# Side-chain replacements in a minibinder against a collagen NC1 domain-containing protein

The target was a fibrillar collagen NC1 domain-containing protein from Alphaproteobacteria.

Target sequence: MGKAASLDRGLHRRLVDGLYLEAMVMADEARSYFDSGALPEDLAEEPLQRVAFACESLKVTTRLMHIIAWLLSQRAWQRGEIGDAELGEEKYRLGAAAQSDEGLVAAFPFAARSLVEASQELYARVARLQERIDLMLRPDGEERQSPARALMDRLSTSF

Starting binder sequence: MDLMEEVKEEKPNSEEALKILKDPLEEAEKKKEEGGDEEEYLEIKYIYFLFLTMKESILKFLKQ

The two are predicted to dock like this:
Amino acid sequence: MGKAASLDRGLHRRLVDGLYLEAMVMADEARSYFDSGALPEDLAEEPLQRVAFACESLKVTTRLMHIIAWLLSQRAWQRGEIGDAELGEEKYRLGAAAQSDEGLVAAFPFAARSLVEASQELYARVARLQERIDLMLRPDGEERQSPARALMDRLSTSF
Amino acid sequence: MDLMEEVKEEKPNSEEALKILKDPLEEAEKKKEEGGDEEEYLEIKYIYFLFLTMKESILKFLKQ
């Protein structure tokens, strides 16, 4: 099943390119929003509300940076610059991102809530794609090993 | 009230966050110097400064 490791790289490229465009549009929308100073006057007058807004906004930027960094790694993998085993290294994995506080975000302006929600949804979609790629790139030896050897390998990784 | 310190306590790795893009940027720069893809380097450089600018704008919300 060598085809499984190279399964439909054209589809993968299209998915990655689409997600990359989505992420870049969202990043530009976020940049435009933050540049406008669009914190409502009532939130801007409360120091703790300014802190909450800044923290949640930084979470949005961090999510988008992790998403884009991961998509860049996928593009490098498509170009043959990163090998299949190498892609599993921590530096090429989708980075962990903090969840937003729904209670705090509920008080934000619609545009800010929309950015928070959209960034979380995009992050989840990218995470799901990474999981699918992990399944497609499983070492062929684990699937083609004898049943006894496969069991021994699973026991070894469980300890 | 030191709002900058409170934001750092809630998100202590904001400097680390920009590092997410630093490694791809350095790698792209090295490839460009070896005769590689200058357009990719410029694209990643744009991305890095986009997020740097966003971080700066966000932190300005904390000024009195």
């Amino acid at each position: 099943m060598g085809k499984a490791a190279s399964l439909d790289r054209g589809l993968h490229r299209r998915l990655v390119d689409g997600l990359y465009l989505e992420a870049m549009v969202m990043a530009d929308e976020a940049r435009s929003y933050f540049d406008s100073g669009a914190l409502p006057e009532d939130l801007a007058e409360e120091p703790l509300q300014r802190v909450a807004f800044a923290c949640e906004s930084l979470k949005v930027t961090t999510r988008l940076m992790h998403i884009i960094a991961w998509l860049l790694s996928q593009r490098a993998w498509q170009r043959g610059e990163i090998g299949d085993a190498e892609l599993g290294e921590e530096k090429y994995r989708l980075g962990a991102a903090a969840q937003s506080d729904e209670g705090l975000v509920a008080a934000f302006p619609f545009a800010a809530r929309s950015l928070v929600e959209a960034s979380q949804e995009l992050y989840a979609r990218v995470a799901r794609l990474q999981e699918r790629i992990d399944l497609m790139l499983r070492p062929d030896g684990e699937e083609r090993q004898s049943p006894a050897r496969a069991l021994m390998d699973r026991l070894s990784t469980s300890f | 009230m030191d709002l900058m310190e409170e934001v750092k306590e809630e998100k202590p790795n904001s400097e680390e966050a920009l590092k997410i893009l630093k490694d791809p940027l350095e790698e792209a720069e090295k490839k460009k110097e070896e005769g590689g893809d200058e357009e990719e380097y410029l694209e990643i450089k744009y991305i890095y400064f986009l997020f740097l600018t966003m971080k700066e704008s966000i932190l300005k919300f904390l000024k009195q």

None of these binders was made or assayed; all structures and binding outcomes were computed.

## Design 1: L to T at position 18, F to W at position 51, L to V at position 62

These replacements were predicted to weaken affinity greatly, so the starting binder was kept. Binder W51 occupied the same largely nonpolar patch as F51 (target A27, T61, L64, M65 and I68) and added a hydrogen bond to the T61 backbone. Binder V62 lost leucine's close fit against target R50, V51 and A54, while position 18 stayed peripheral. Crowding at 51 or lost packing at 62 may have been responsible.

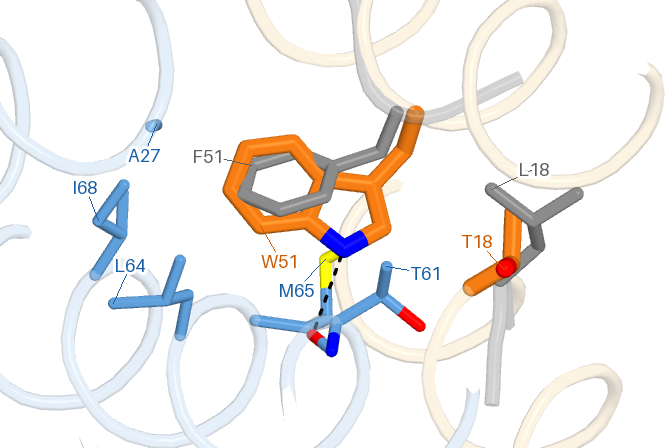
F to W at position 51 and L to T at position 18, with old side chains gray, new ones orange, and target A27, T61, M65 and I68 blue. These views use one predicted model apiece and draw its polar contacts as dashes; the discussion ignores those that don't recur across predictions.

## Design 2: E to Q at position 40, F to I at position 61

This mutant showed enhanced predicted binding and became the best design so far, with both replacements carried forward. Binder Q40 gave up a salt bridge to target R79. Binder I61 left target F34 and G37, kept F53 and a backbone hydrogen bond to R50, and now also rested against R50. Elsewhere, binder L3 and M4 gained target A52 and V51, respectively. Better seating may have outweighed the losses, though neither replacement was tried alone.

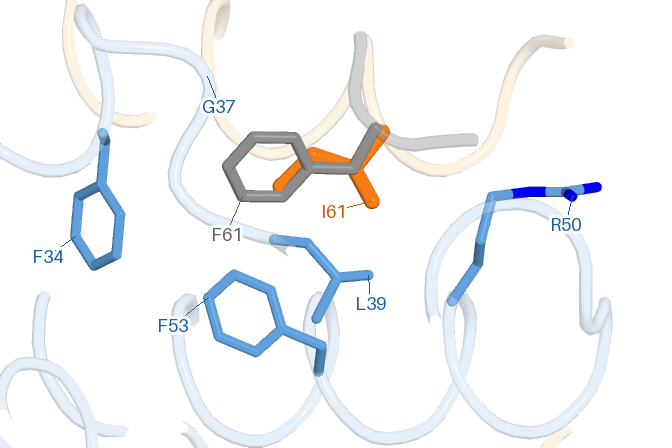
F to I at position 61, with target F34, G37, R50 and F53.

## Design 3: Y to Q at position 46, L to W at position 62

When these replacements entered the best design so far, modelled binding was weakened. Binder Y46 had lain against target M24 and hydrogen-bonded to D28, whereas Q46 made no lasting contact. Binder W62 kept target A54 but lost V51, so the larger ring brought no extra coverage. Either loss could have mattered.

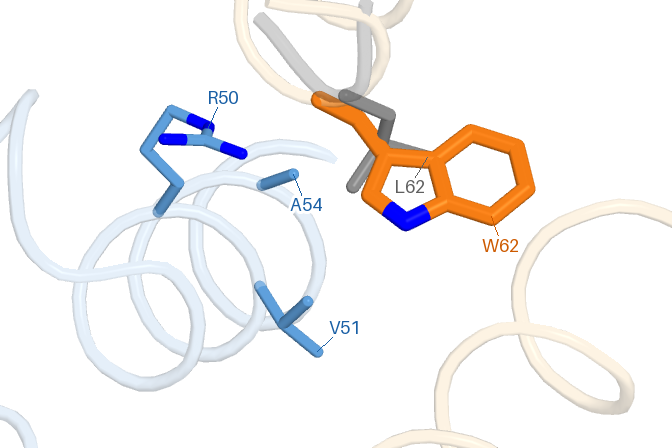
L to W at position 62, with target R50, V51 and A54.

## Design 4: L to I at position 3, M to I at position 54

Carrying both isoleucines, the binder was predicted to bind about as well as the best design so far, which was kept. Binder I3 exchanged target L48 for V51 and retained A52. Binder I54 held target R31 and T61 but lacked methionine's reach to A30 and F34, at no evident net cost.

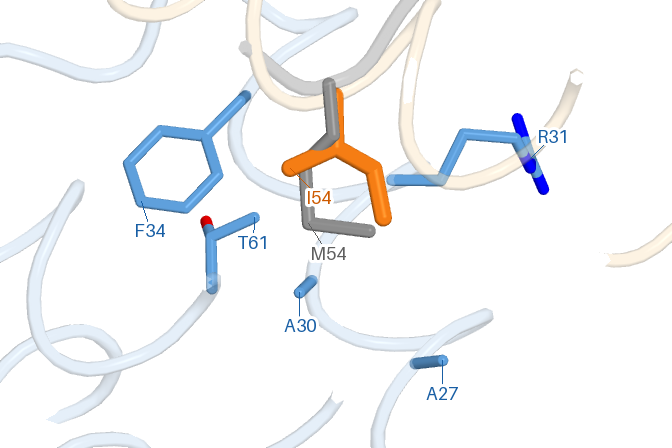
M to I at position 54, with target A30, R31, F34 and T61.

## Design 5: K to R at position 31, Q to N at position 40

This pair left predicted affinity about as it was and was not adopted. Binder R31 preserved lysine's salt bridge to target E81, as its positive charge allowed. Binder N40, like Q40, only grazed target R79, so the local chemistry changed little.

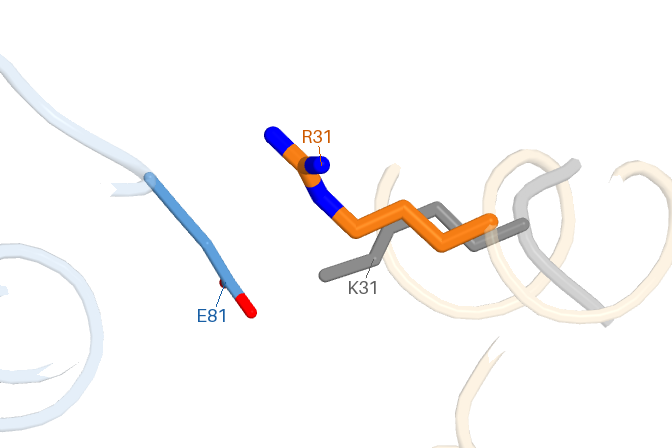
K to R at position 31, with target E81.

## Design 6: E to Y at position 6, L to G at position 50, S to Y at position 57

Computed binding was roughly preserved in this mutant, which was set aside. Binder Y6 traded a salt bridge with target K59 for a hydrogen bond, leaned on C55, and removed a negative charge near E56 and D101. Binder G50 surrendered packing with target A27 and R31, while binder Y57 kept target F34 but lost the D35 hydrogen bond. Gains and losses may have cancelled.

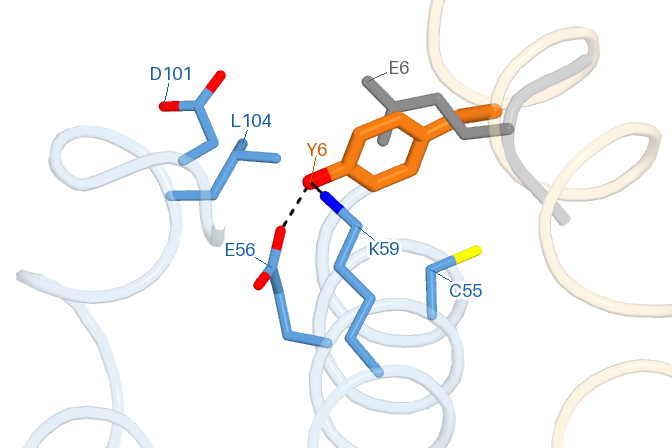
E to Y at position 6, with target C55, E56, K59 and D101.

## Design 7: A to S at position 17, L to R at position 59

Introducing these into the best design so far weakened predicted binding. Binder A17 had nestled against target M65 and H66, whereas S17 only brushed T62 and M65. Binder R59 lost leucine's faint contact with target L58. A polar hydroxyl may have suited the surface around target M65 less well than alanine's methyl group.

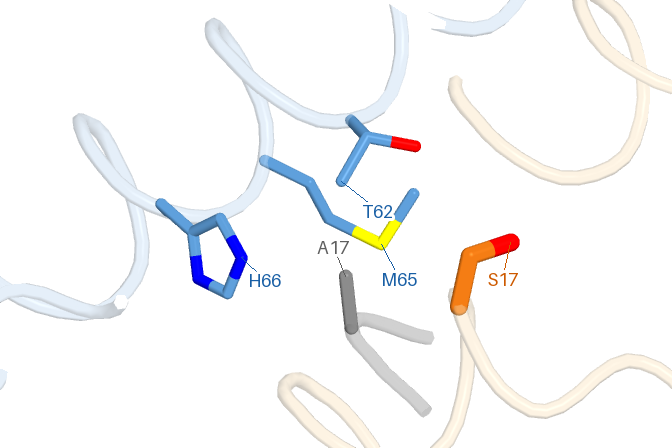
A to S at position 17, with target T62, M65 and H66.

## Design 8: S to P at position 14, E to Q at position 43

With this pair, the binder was expected to be much weaker than the best design so far. Binder Q43 still hydrogen-bonded to target Y20, but lost its packing there and, being neutral, the salt bridge to R75. Binder P14 settled against target L58, while binder L3 and M4 lost contacts. The missing charge and proline's backbone restriction were both plausible causes.

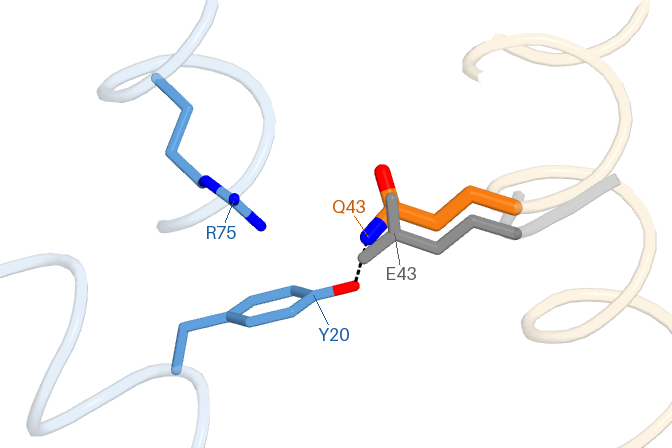
E to Q at position 43, with target Y20 and R75.

## Design 9: L to N at position 3, E to Q at position 6

The two replacements lowered predicted affinity. Binder L3 had touched target L48 and A52, and binder E6 had paired with target K59; neither amide found a steady partner. Binder M4, V7 and E10 also lost packing, suggesting that the start of the first helix loosened without a hydrophobic anchor.

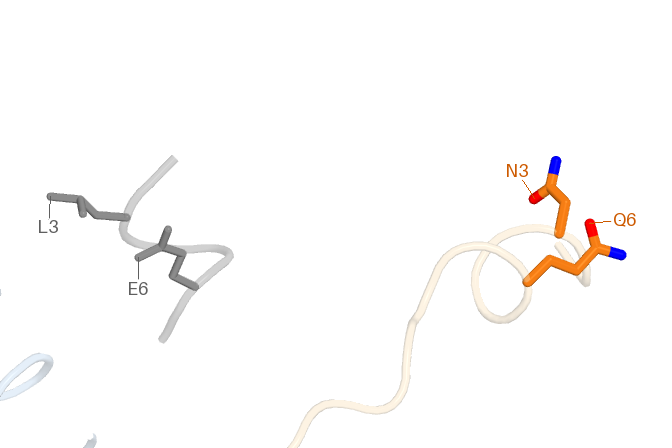
L to N at position 3 and E to Q at position 6, with the old binder laid onto the new pose.

## Design 10: S to D at position 14, S to G at position 57

This mutant's modelled binding was diminished. Binder D14 drew closer than serine to target L58 and made a backbone hydrogen bond to T62. Binder G57 lost the hydrogen bond to target D35 and most contact with F34. Glycine might also have destabilized the helix, although the two replacements' effects could not be separated.

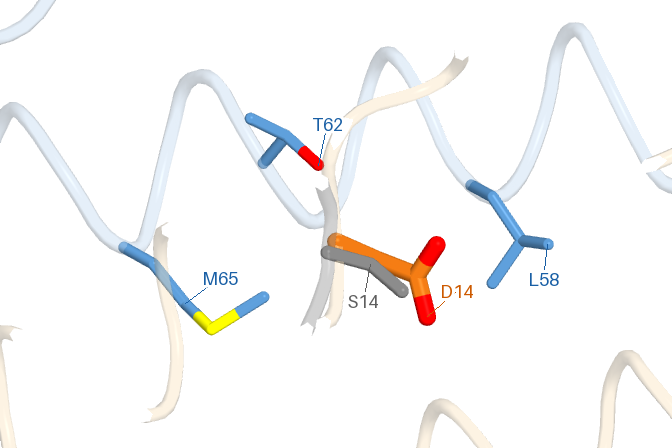
S to D at position 14, with target L58, T62 and M65.

## Design 11: A to L at position 17, S to Y at position 57

When the best design so far received these replacements, predicted binding fell sharply. Binder L17 added target T62 to alanine's partners, M65 and H66, and binder Y57 retained target F34 and D35. The contacts did not explain the drop. Since Y57 had been tolerated in design 6, bulk at position 17 was the likelier cause.

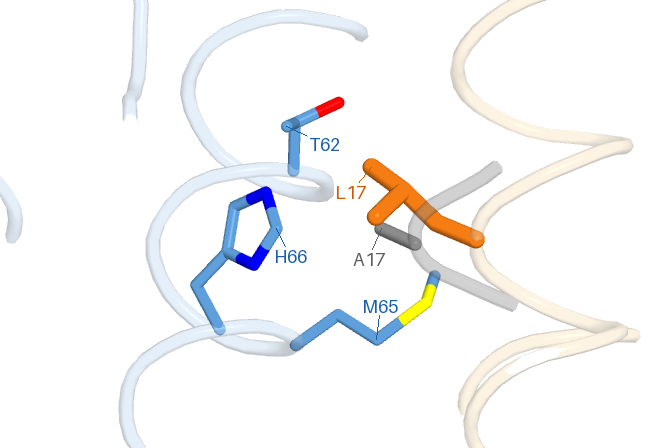
A to L at position 17, with target T62, M65 and H66.

## Design 12: K to S at position 11, N to F at position 13, A to W at position 17

Carrying all three, the binder was predicted to be weaker than the best design so far. Binder S11 lost a glancing contact with target L58, which binder F13 now covered. Binder W17 kept target M65 but exchanged H66 for T61 and T62. Farther away, binder E6 lost its salt bridge to target K59, perhaps because the large rings displaced the first helix.

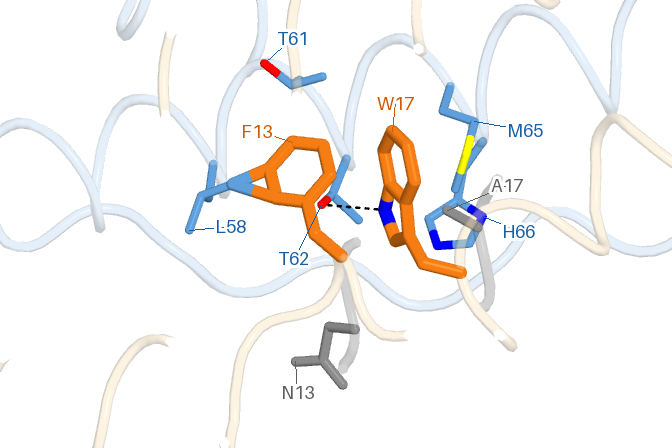
A to W at position 17 and N to F at position 13, with target L58, T61, T62, M65 and H66.

## Design 13: L to I at position 3, V to A at position 7, P to M at position 24

These replacements improved predicted affinity, and all were carried forward in the new best design so far. Binder I3 left target L48, kept A52 and gained V51, C55 and L104, while binder A7 still met target C55. Binder M24 added target A69 to proline's contact with L72, and removing proline may have steadied the helix. I3 had brought no net gain in design 4, which hinted at a role for the other replacements.

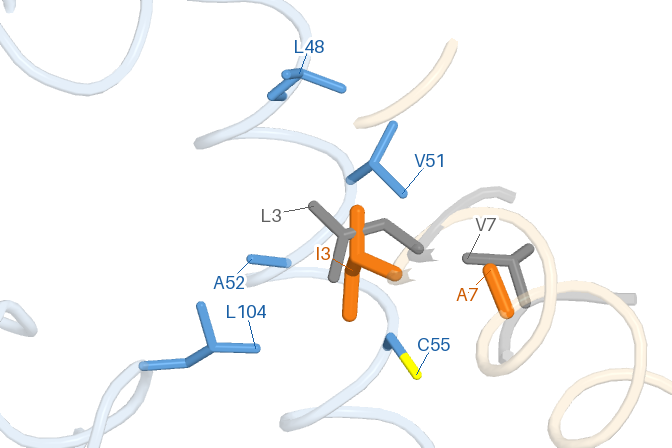
L to I at position 3 and V to A at position 7, with target L48, V51, A52, C55 and L104.

## Design 14: K to R at position 31, M to I at position 54

Predicted binding was essentially preserved in this mutant, and neither replacement was kept. Binder R31 maintained the salt bridge to target E81. Binder I54 retained target R31 and T61 while losing A27, A30 and F34, again suggesting that a shorter hydrophobic side chain sufficed.

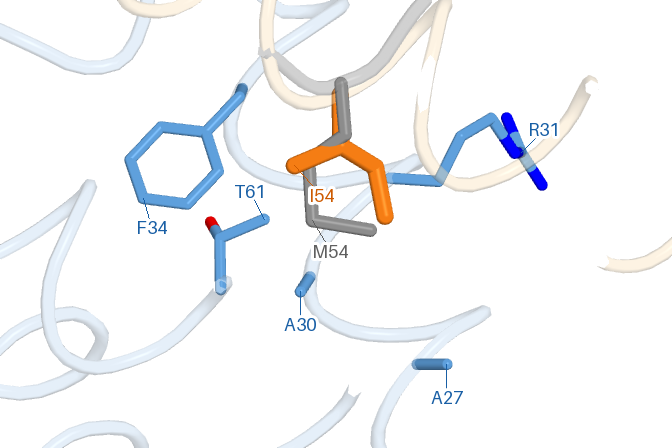
M to I at position 54, with target A27, A30, R31, F34 and T61.

## Design 15: K to N at position 19, K to F at position 55, S to K at position 57

Added to the best design so far, these left computed binding essentially unchanged and were not retained. Binder position 19 stayed off the interface, while F55 turned a marginal contact with target L58 into a close one. Binder K57 lost target F34 and replaced serine's hydrogen bond to D35 with a salt bridge, possibly an even trade.

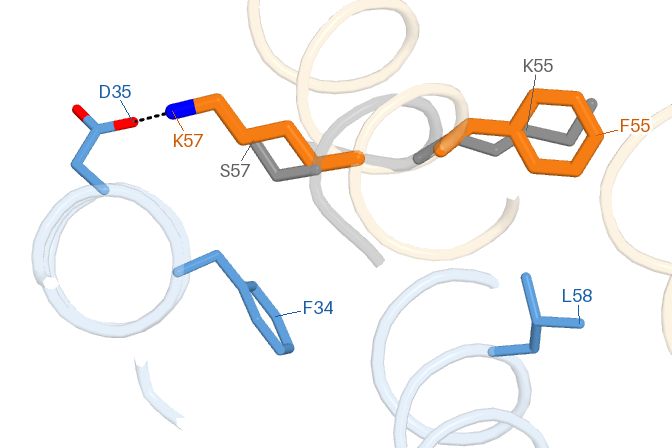
S to K at position 57 and K to F at position 55, with target F34, D35 and L58.

## Design 16: E to N at position 10, K to R at position 31

Bearing this pair, the binder was expected to bind more weakly than the best design so far. Binder E10 had stretched across target L58 and K59 and hydrogen-bonded to T62; the shorter N10 reached only K59. Binder R31 kept the bridge to target E81 and had been tolerated twice, so position 10 was probably responsible.

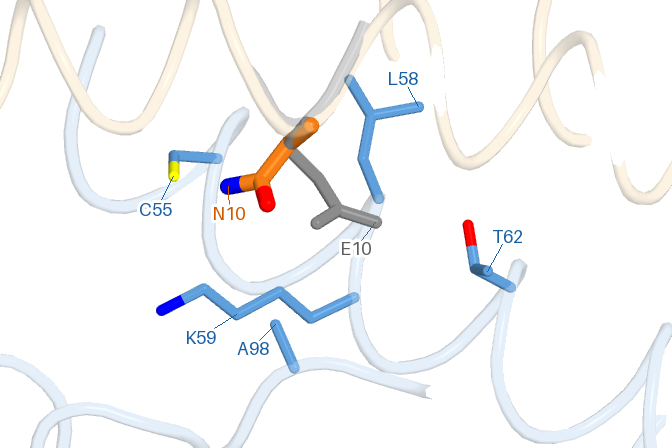
E to N at position 10, with target L58, K59 and T62.

## Design 17: A to Q at position 17, L to N at position 50

This combination reduced predicted affinity. Binder Q17 kept alanine's partners and added a hydrogen bond to target H66, while binder N50 swapped packing with target A27 for a hydrogen bond to D28. However, binder L21 and M24 lost target A69 and L72, respectively. The new polar bonds apparently did not repay the lost hydrophobic contact.

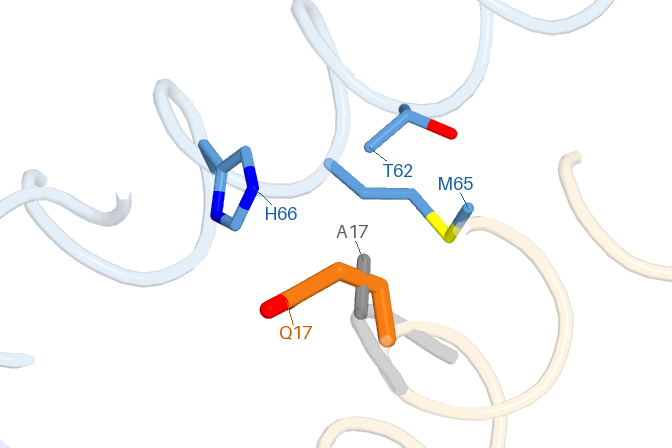
A to Q at position 17, with target T62, M65 and H66.

## Design 18: S to D at position 14, A to L at position 17, S to N at position 57

Modelled binding was greatly diminished in this mutant. Binder D14 engaged target T62 and M65 more closely than serine had, and binder L17 and N57 kept their predecessors' partners. Yet binder I3 lost target V51, A52 and C55. Larger residues at 14 and 17 may have levered the start of the helix away.

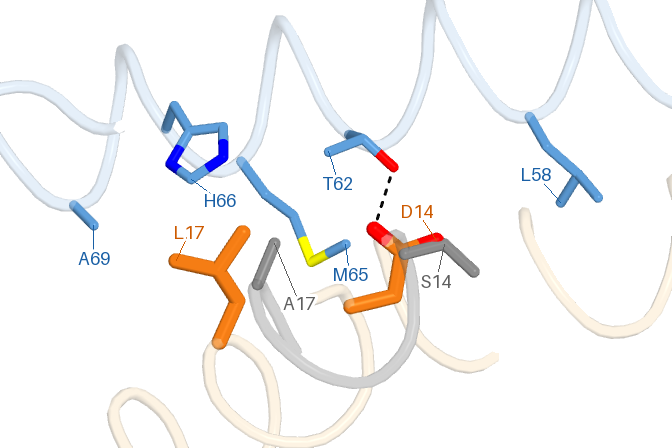
A to L at position 17 and S to D at position 14, with target L58, T62, M65 and H66.

## The final binder and what this target wanted

Design 13 was the best overall, with a confidently modelled interface and stronger predicted binding than the start. It carried the new residues I3, A7, M24, Q40 and I61.

Final sequence: MDIMEEAKEEKPNSEEALKILKDMLEEAEKKKEEGGDEEQYLEIKYIYFLFLTMKESILKILKQ

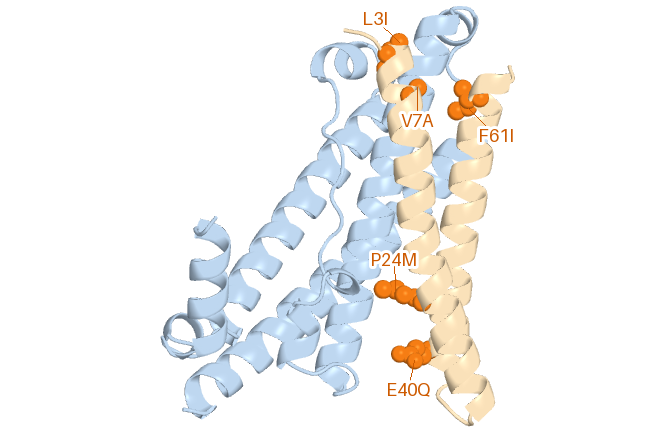
The final complex, with the target pale blue, the binder pale orange and side chains that differ from the start as orange spheres.

The predictions favored a hydrophobic face spanning both binder helices. On the first, I3, M4 and A7 covered the area around target V51 and C55, while L21 and M24 covered target M65, A69 and L72. On the second, Y46, I47, L50, F51, M54 and I58 lay across target Y20, M24, A27, F34 and I68, with I61 and L62 near target R50 to A54. Isoleucine was tolerated at binder position 54, whereas both valine and tryptophan at 62 appeared in poorer designs.

Around that face, the models favored binder glutamates at 10, long enough to reach target T62, and at 43, paired with target R75. Lysine or arginine served at binder position 31, opposite target E81, and binder position 57 accepted serine, tyrosine or lysine.

The predictions also favored keeping binder S14 and A17 small, with 17 nonpolar: every design altering either fared worse. They argued against a polar residue at binder position 3, glutamine at 46, tryptophan at 51 and glycine at 57. Because replacements always came in groups, these preferences remained inferences, and added contacts at one position often came with losses elsewhere.